# Side-chain swaps in a nanobody against ribonuclease VapC

An arginine on a helix, flanked by aspartates and two phenylalanines, marked the site examined on ribonuclease VapC from Sphingomonadales. All structures and binding changes described here were predicted computationally, and none was observed experimentally.

Target sequence: MLIDTNVWSELTRKRPDAAVDAWMIRNFDRCMLSTIVLGEIRYGIALAQGARQRDLQAFHDDVLVRLGSRIVDFDDSAAASWGQLRARLRRAGQLFGERDMLIAAHAMSLGVPLVTRNVAEMSQSGADIINPWQP

Starting nanobody: QVQLVETGGGLVQPGGSLKLSCAASGSISIGYTMGWYRQAPGKQRELVATMTVAGTIDSEDSVKGRFTISRDNAKNTVYLQMNSLKPEDTAVYYCNAERIFNRDDQYWGQGTQVTVSS

Computed backbone of the complex, before any changes:
């Protein structure tokens, strides 16, 4: 399953949503990280300062060690899926955020569900959506 | 529910060695640091050593070179190899798991007694 940035961000809160935390514990062995989402996590680290930056860096390092080969590049297959998705949504008048379409296309190219809080827009992609806030 | 279970404590002569083990029962969320604290009678609990999943160590200066922390991430188990033990190392040793983003979110073991005496 491909995990969106908003799920990772929830785990970095002082008091994360209990359903999200429990879902990640149960499913972590099947979680995948897009290099686009990795880029957003690293952007958040670069913006942070002091103890928050150190904590985010430690969390990032732990996640990378645990995921290993489940960190997946946005490759030529993902790019092809994105091009097809964007054209279809344009013809239907259903374009949504460019970042969100990239992540949805990545999940579709891998043939896996997308795990995200953003159900309303992402559902238009045709990707299989899991919302861990509402199990 | 997570439980931390320490083993390996006991009575040892000065200069001796002990290896402590701490296993987590149940599932711990990602982003926890594991390690060891100790409390001597009448004293506050103090850090001995901690280790992140990625291998970053924080340890008390007085134990560096004598104590070695290691971790088996697949088993959620942390170890403390204690060499060259001194009477000053006598304490109850506690296993700890602390969430990176919330230090109040911690698990503690029941402790294991280490006694260093003739």
């Amino acid at each position: 399953m491909l995990i969106d940035t908003n799920v990772w961000s929830e785990l970095t809160r002082k008091r994360p949503d209990a359903a999200v935390d429990a879902w990640m514990i149960r499913n972590f062995d099947r979680c995948m990280l897009s290099t686009i989402v990795l880029g957003e996590i690293r952007y958040g680290i670069a913006l942070a300062q002091g103890a928050r930056q150190r904590d985010l860096q430690a969390f990032h390092d732990d996640v990378l060690v645990r995921l290993g080969s489940r960190i997946v590049d946005f490759d030529d297959s993902a790019a092809a899926s994105w091009g097809q998705l964007r054209a279809r949504l344009r013809r239907a008048g259903q374009l949504f955020g460019e970042r969100d379409m990239l992540i949805a296309a990545h999940a579709m190219s891998l043939g896996v569900p997308l795990v995200t809080r953003n159900v309303a827009e992402m559902s238009q992609s045709g990707a299989d959506i899991i919302n861990p806030w509402q199990p | 529910q997570v439980q931390l279970v320490e083993t390996g404590g006991g009575l040892v002569q000065p200069g001796g060695s002990l290896k402590l083990s701490c296993a987590a029962s149940g599932s711990i969320s990602i982003g926890y640091t594991m390690g060891w604290y100790r409390q001597a009678p009448g004293k506050q609990r103090e850090l001995v050593a901690t280790m992140t999943v990625a291998g970053t160590i924080d340890s008390e200066d007085s134990v560096k070179g004598r104590f070695t922390i290691s971790r088996d991430n697949a088993k959620n188990t942390v170890y403390l190899q204690m060499n060259s033990l001194k009477p000053e190392d006598t304490a109850v040793y506690y296993c700890n798991a602390e969430r990176i983003f919330n230090r109040d979110d911690q698990y503690w073991g029941q402790g294991t007694q280490v006694t260093v005496s003739s």

Residues were numbered sequentially along each chain, not by an antibody scheme. The arginine, Arg66, initially met binder Ile30 in CDR1 and Val53 in CDR2, while CDR3 lay against target Asp55 and Phe59 and the loop around Lys14. Each step modified the parent sequence, meaning the best design up to that point.

## Step 1: Ala54→Phe

The predicted grip of the Ala54→Phe variant loosened greatly, and the swap was discarded. This CDR2 alanine had rested against target Asp61 and made a backbone hydrogen bond to Asp62. The variant could not be placed reliably, perhaps because a ring was too bulky so near the helix.

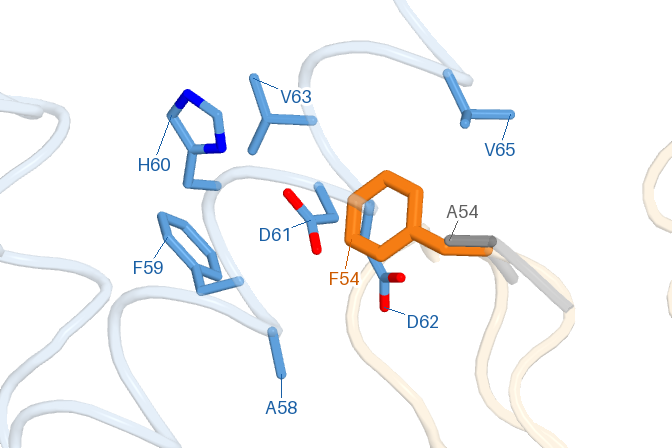
Ala54→Phe is overlaid on the parent pose near target Asp61 and Asp62, with the old side chain gray, the new one orange and target residues blue. These views use one predicted model apiece and draw its polar contacts as dashes; the text follows the consensus of the predictions, so the two can differ.

## Step 2: Asn102→Asp

Given Asn102→Asp in CDR3, computed binding stayed about level, so asparagine remained. Aspartate still touched target Lys14 but lost the hydrogen bond to its backbone. Attraction to this basic loop may have offset the loss.

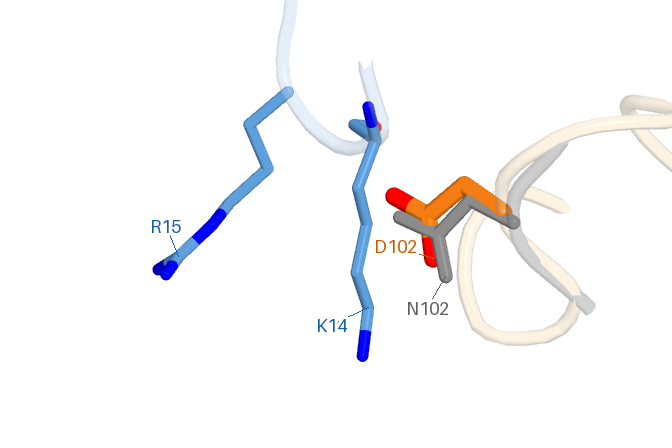
Asn102→Asp is shown beside target Lys14 and Arg15.

## Step 3: Ile30→Tyr

The binder carrying Ile30→Tyr fell far short of the parent sequence in modelled binding and was dropped. Isoleucine had nestled among target Leu11, Phe28, Phe59 and Arg66. Tyrosine yielded no dependable complex, suggesting that this largely nonpolar patch could not fit a larger, hydroxyl-bearing ring.

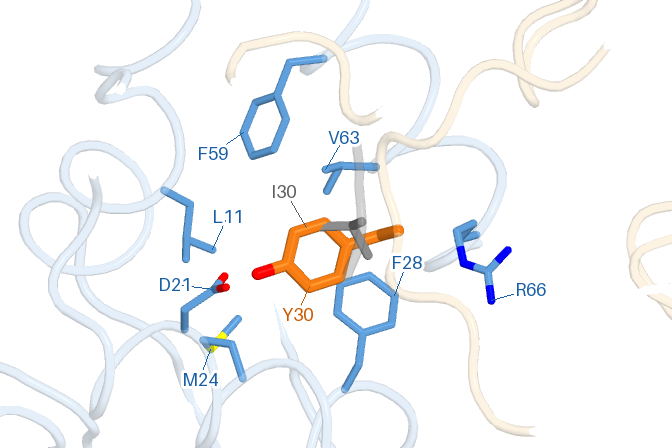
Ile30→Tyr is shown among target Leu11, Phe28, Phe59 and Arg66.

## Step 4: Thr56→Arg

Introducing Thr56→Arg into CDR2 raised predicted affinity, and the swap was kept. Threonine had made no consistent contact, whereas arginine formed a salt bridge with target Asp61, its length and charge probably suiting the acidic helix. Elsewhere, binder Ile30 gained contact with target Asp62 and binder Ile100 with target Phe59, while framework Arg71 no longer sat near the like-charged target Arg66.

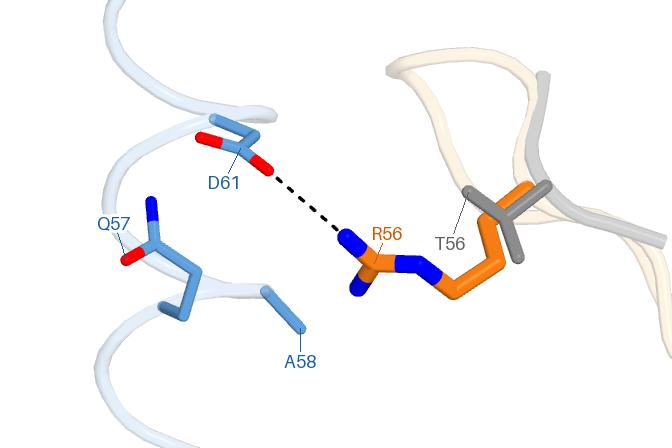
Thr56→Arg is shown with target Gln57, Ala58 and Asp61.

## Step 5: Gly31→Pro

Versus the parent sequence, Gly31→Pro was predicted to bind better and was carried forward. Glycine had only grazed target Phe59, but proline lay against Phe28, Asp62 and Arg66, plausibly filling space while stiffening CDR1. Binder Ser29 traded target Ile25 for Phe28 and a backbone hydrogen bond to Arg66, and binder Ile30 traded Phe59 and Asp62 for Ile25.

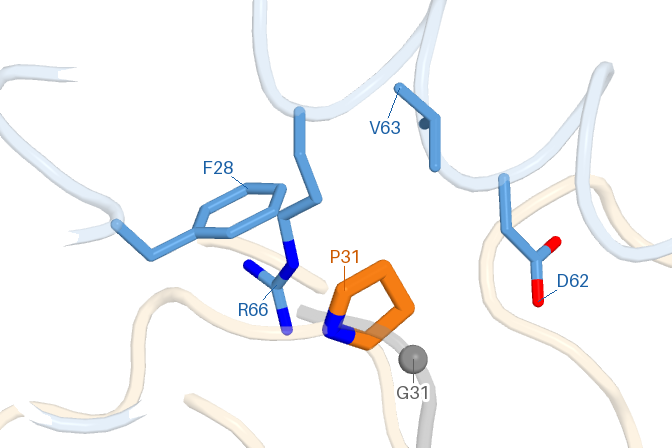
Gly31→Pro is shown near target Phe28, Asp62 and Arg66, with the old binder laid onto the new pose.

## Step 6: Phe101→Leu

After Phe101→Leu, the modelled interface appeared much less stable, so phenylalanine stayed. Both CDR3 side chains touched target Thr12, Asp55, Leu56 and Phe59, although leucine may have filled that pocket less completely. Binder Asn102 also lost target Pro16 and Asp21, while CDR1 gained contacts with Met24 and Ile25.

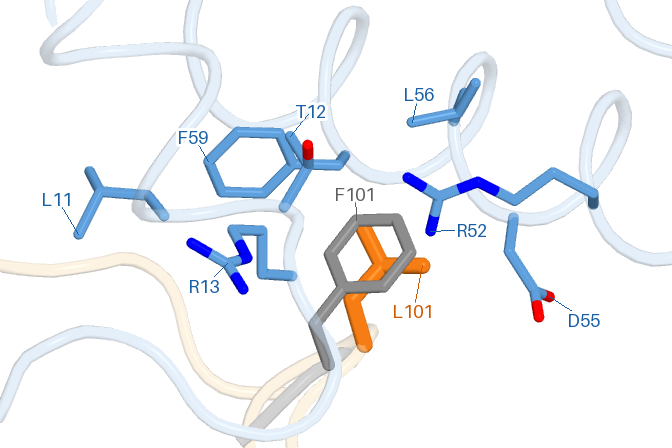
Phe101→Leu is shown among target Thr12, Asp55, Leu56 and Phe59.

## Step 7: Val53→Ala

The computed grip of the Val53→Ala variant slackened sharply, and valine was retained. It had covered target Asp62, Val65 and Arg66 and made a backbone hydrogen bond to Asp62. Alanine gave no trustworthy placement, possibly because the two missing methyl groups had helped seat CDR2.

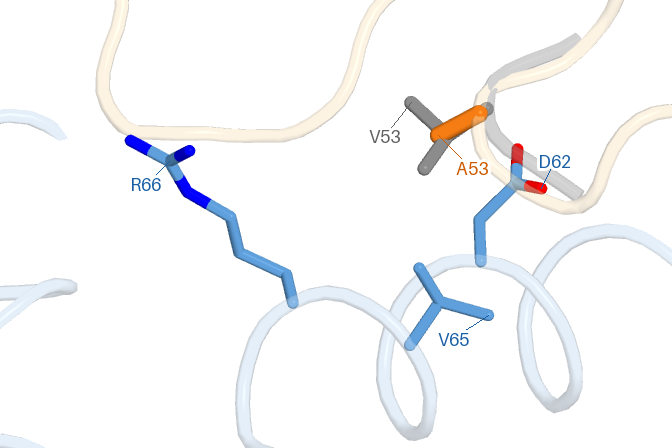
Val53→Ala is shown against target Asp62, Val65 and Arg66.

## Step 8: Ile28→Val

With Ile28→Val in CDR1, predicted binding rose, and the swap joined the parent sequence. A marginal contact with target Arg66 became a hydrogen bond from the binder's backbone. The smaller side chain may therefore have acted indirectly, by letting the loop settle differently.

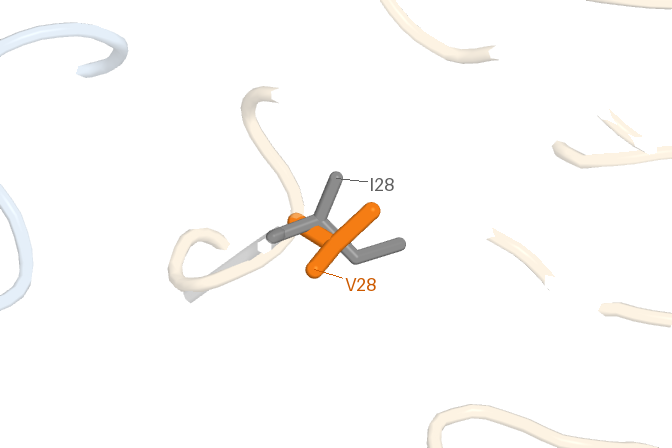
Ile28→Val is shown with no target residue close enough to be drawn.

## Step 9: Asp105→Tyr

The binder carrying Asp105→Tyr greatly underperformed the parent sequence in computed binding and was set aside. This CDR3 aspartate had sat near the like-charged target Asp21, yet replacing it left no reliable binding pose. The contacts did not explain the result.

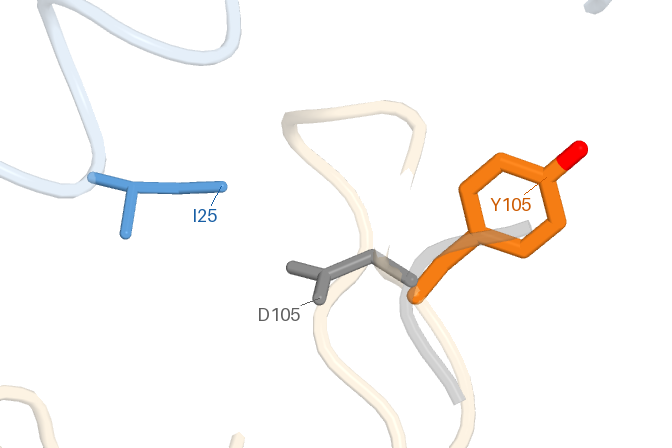
Asp105→Tyr is overlaid on the parent pose beside target Ile25.

## Step 10: Val53→Ala, Arg56→Thr and Phe101→Val

Introducing Val53→Ala, Arg56→Thr and Phe101→Val lowered predicted affinity steeply, and none was kept. In the parent, Val53 had lain on the target helix around Val65, Arg56 against target Ala58, and Phe101 in its pocket. Shrinking all three left the pose uncertain, although Val53→Ala alone had already done so.

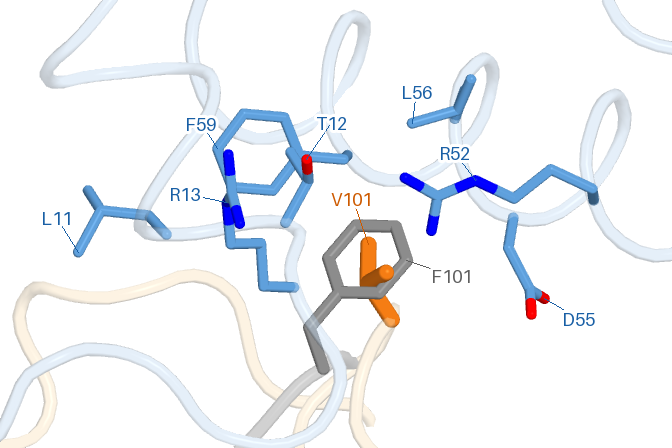
Phe101→Val is shown among target Thr12, Asp55, Leu56 and Phe59.

## Step 11: Thr33→Ile, Glu98→Arg and Asp105→Tyr

Versus the parent sequence, the combination of Thr33→Ile, Glu98→Arg and Asp105→Tyr bound better in the model, and all three were adopted. Neither position 33 in CDR1 nor 98 in CDR3 touched the target steadily, before or after. Tyr105 leaned on target Ile25, and the like-charge pairing with Asp21 disappeared. Because tyrosine alone had fared poorly, it apparently depended on one or both companions, perhaps through loop shape.

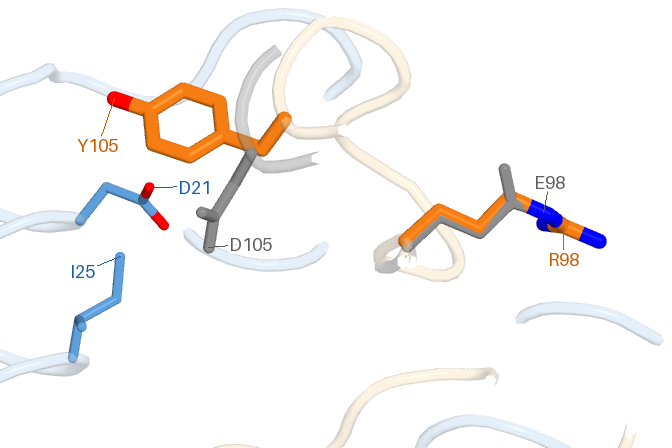
Asp105→Tyr and Glu98→Arg are shown with target Asp21 and Ile25.

## Step 12: Ile100→Phe

The interface after Ile100→Phe was predicted to be far less stable, so isoleucine stayed. Both CDR3 residues touched target Ala58 and Phe59, but the ring reached Asp62 instead of Asp55. The branched side chain presumably fitted this helix face better.

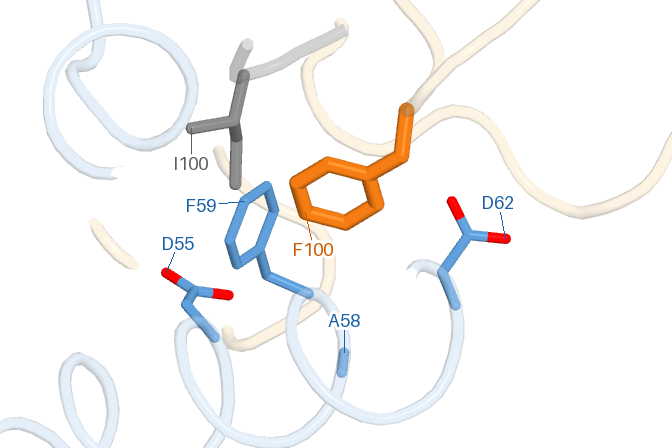
Ile100→Phe is shown near target Asp55, Ala58, Phe59 and Asp62, with the old binder laid onto the new pose.

## Step 13: Ser29→Glu, Val53→Tyr and Phe101→Tyr

The modelled grip of the variant with Ser29→Glu, Val53→Tyr and Phe101→Tyr weakened greatly, and the set was rejected. Glu29 in CDR1 brought negative charge near target Asp29, and Tyr53 kept valine's partners. Tyr101 hydrogen-bonded to the backbone of target Leu56 instead of lying against that residue, and binder Val28 lost its bond to target Arg66. Repulsion, bulk or a buried hydroxyl could each have contributed, but none was tested alone.

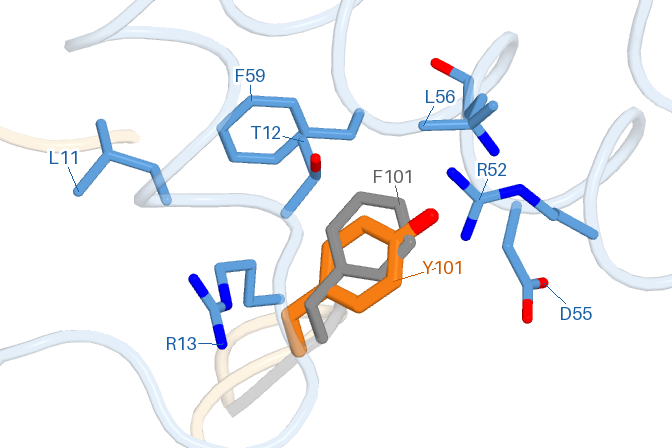
Phe101→Tyr is shown among target Thr12, Asp55, Leu56 and Phe59.

## Step 14: Pro31→Leu

Given Pro31→Leu, expected binding dropped sharply, and proline was retained. Proline had contacted target Phe28, Asp62, Val63 and Arg66, whereas leucine merely brushed Arg66. Framework Asn73 also lost its backbone bond to that arginine. Proline's compact, rigid shape thus seemed to matter more than hydrophobicity.

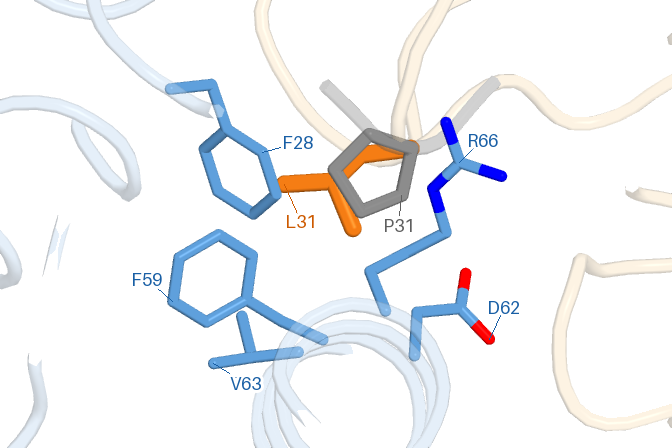
Pro31→Leu is shown with target Phe28, Asp62, Val63 and Arg66.

## Step 15: Thr52→Asn

The binder carrying Thr52→Asn in CDR2 underperformed the parent sequence in predicted binding and was not kept. Threonine had scarcely reached target Asp62, while asparagine lay against it and formed a hydrogen bond. However, binder Arg56 lost contact with target Ala58, and the new bond may not have repaid that shift or the displacement of water.

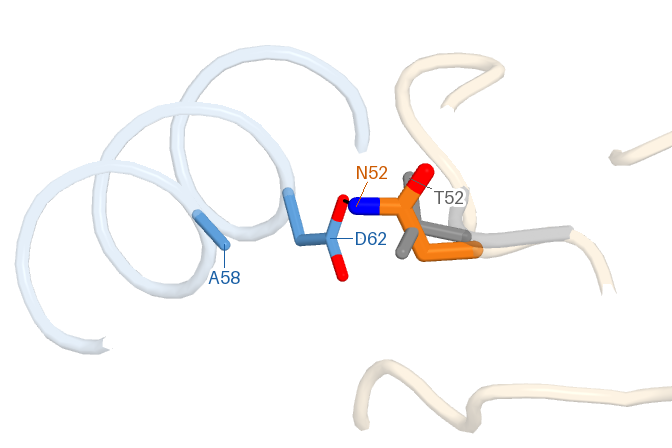
Thr52→Asn is shown beside target Ala58 and Asp62.

## The resulting design and the target's preferences

The best design arose at step 11 and was predicted to bind far better than the start. It carried Ile28→Val, Gly31→Pro, Thr33→Ile, Thr56→Arg, Glu98→Arg and Asp105→Tyr.

Final nanobody: QVQLVETGGGLVQPGGSLKLSCAASGSVSIPYIMGWYRQAPGKQRELVATMTVAGRIDSEDSVKGRFTISRDNAKNTVYLQMNSLKPEDTAVYYCNARRIFNRDYQYWGQGTQVTVSS

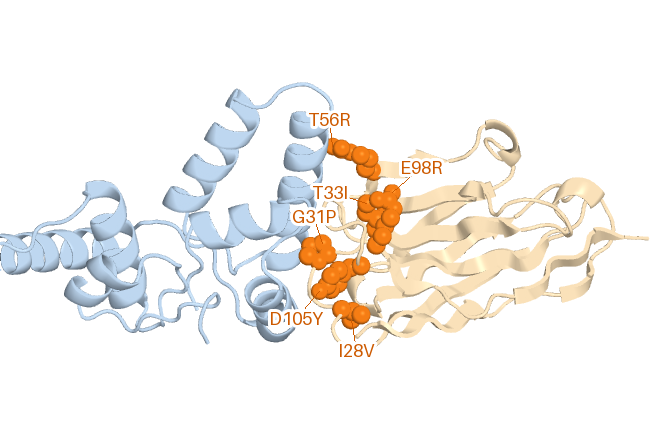
The final complex is shown with the target pale blue, the binder pale orange and side chains differing from the start as orange spheres.

The predictions favored compact nonpolar binder residues around target Phe28, Asp62 and Arg66, namely Ile30, Pro31, Val53 and a small Ala54, with the backbones of binder Val28 and Ser29 bonding to the arginine. Near target Phe59, they favored a branched Ile100 and an aromatic Phe101 in CDR3. Complementary charges completed the modelled interface, pairing binder Arg56, Arg99 and Asp104 with target Asp61, Asp21 and Arg15, respectively, although only the first pair was probed. Binder Tyr105 was favored only when introduced with Ile33 and Arg98.

On the binder, the predictions argued against the aromatic swaps tried at 30, 54 and 100, smaller side chains at 53 and 101, leucine at 31, asparagine at 52 and, less certainly, negative charge at 29.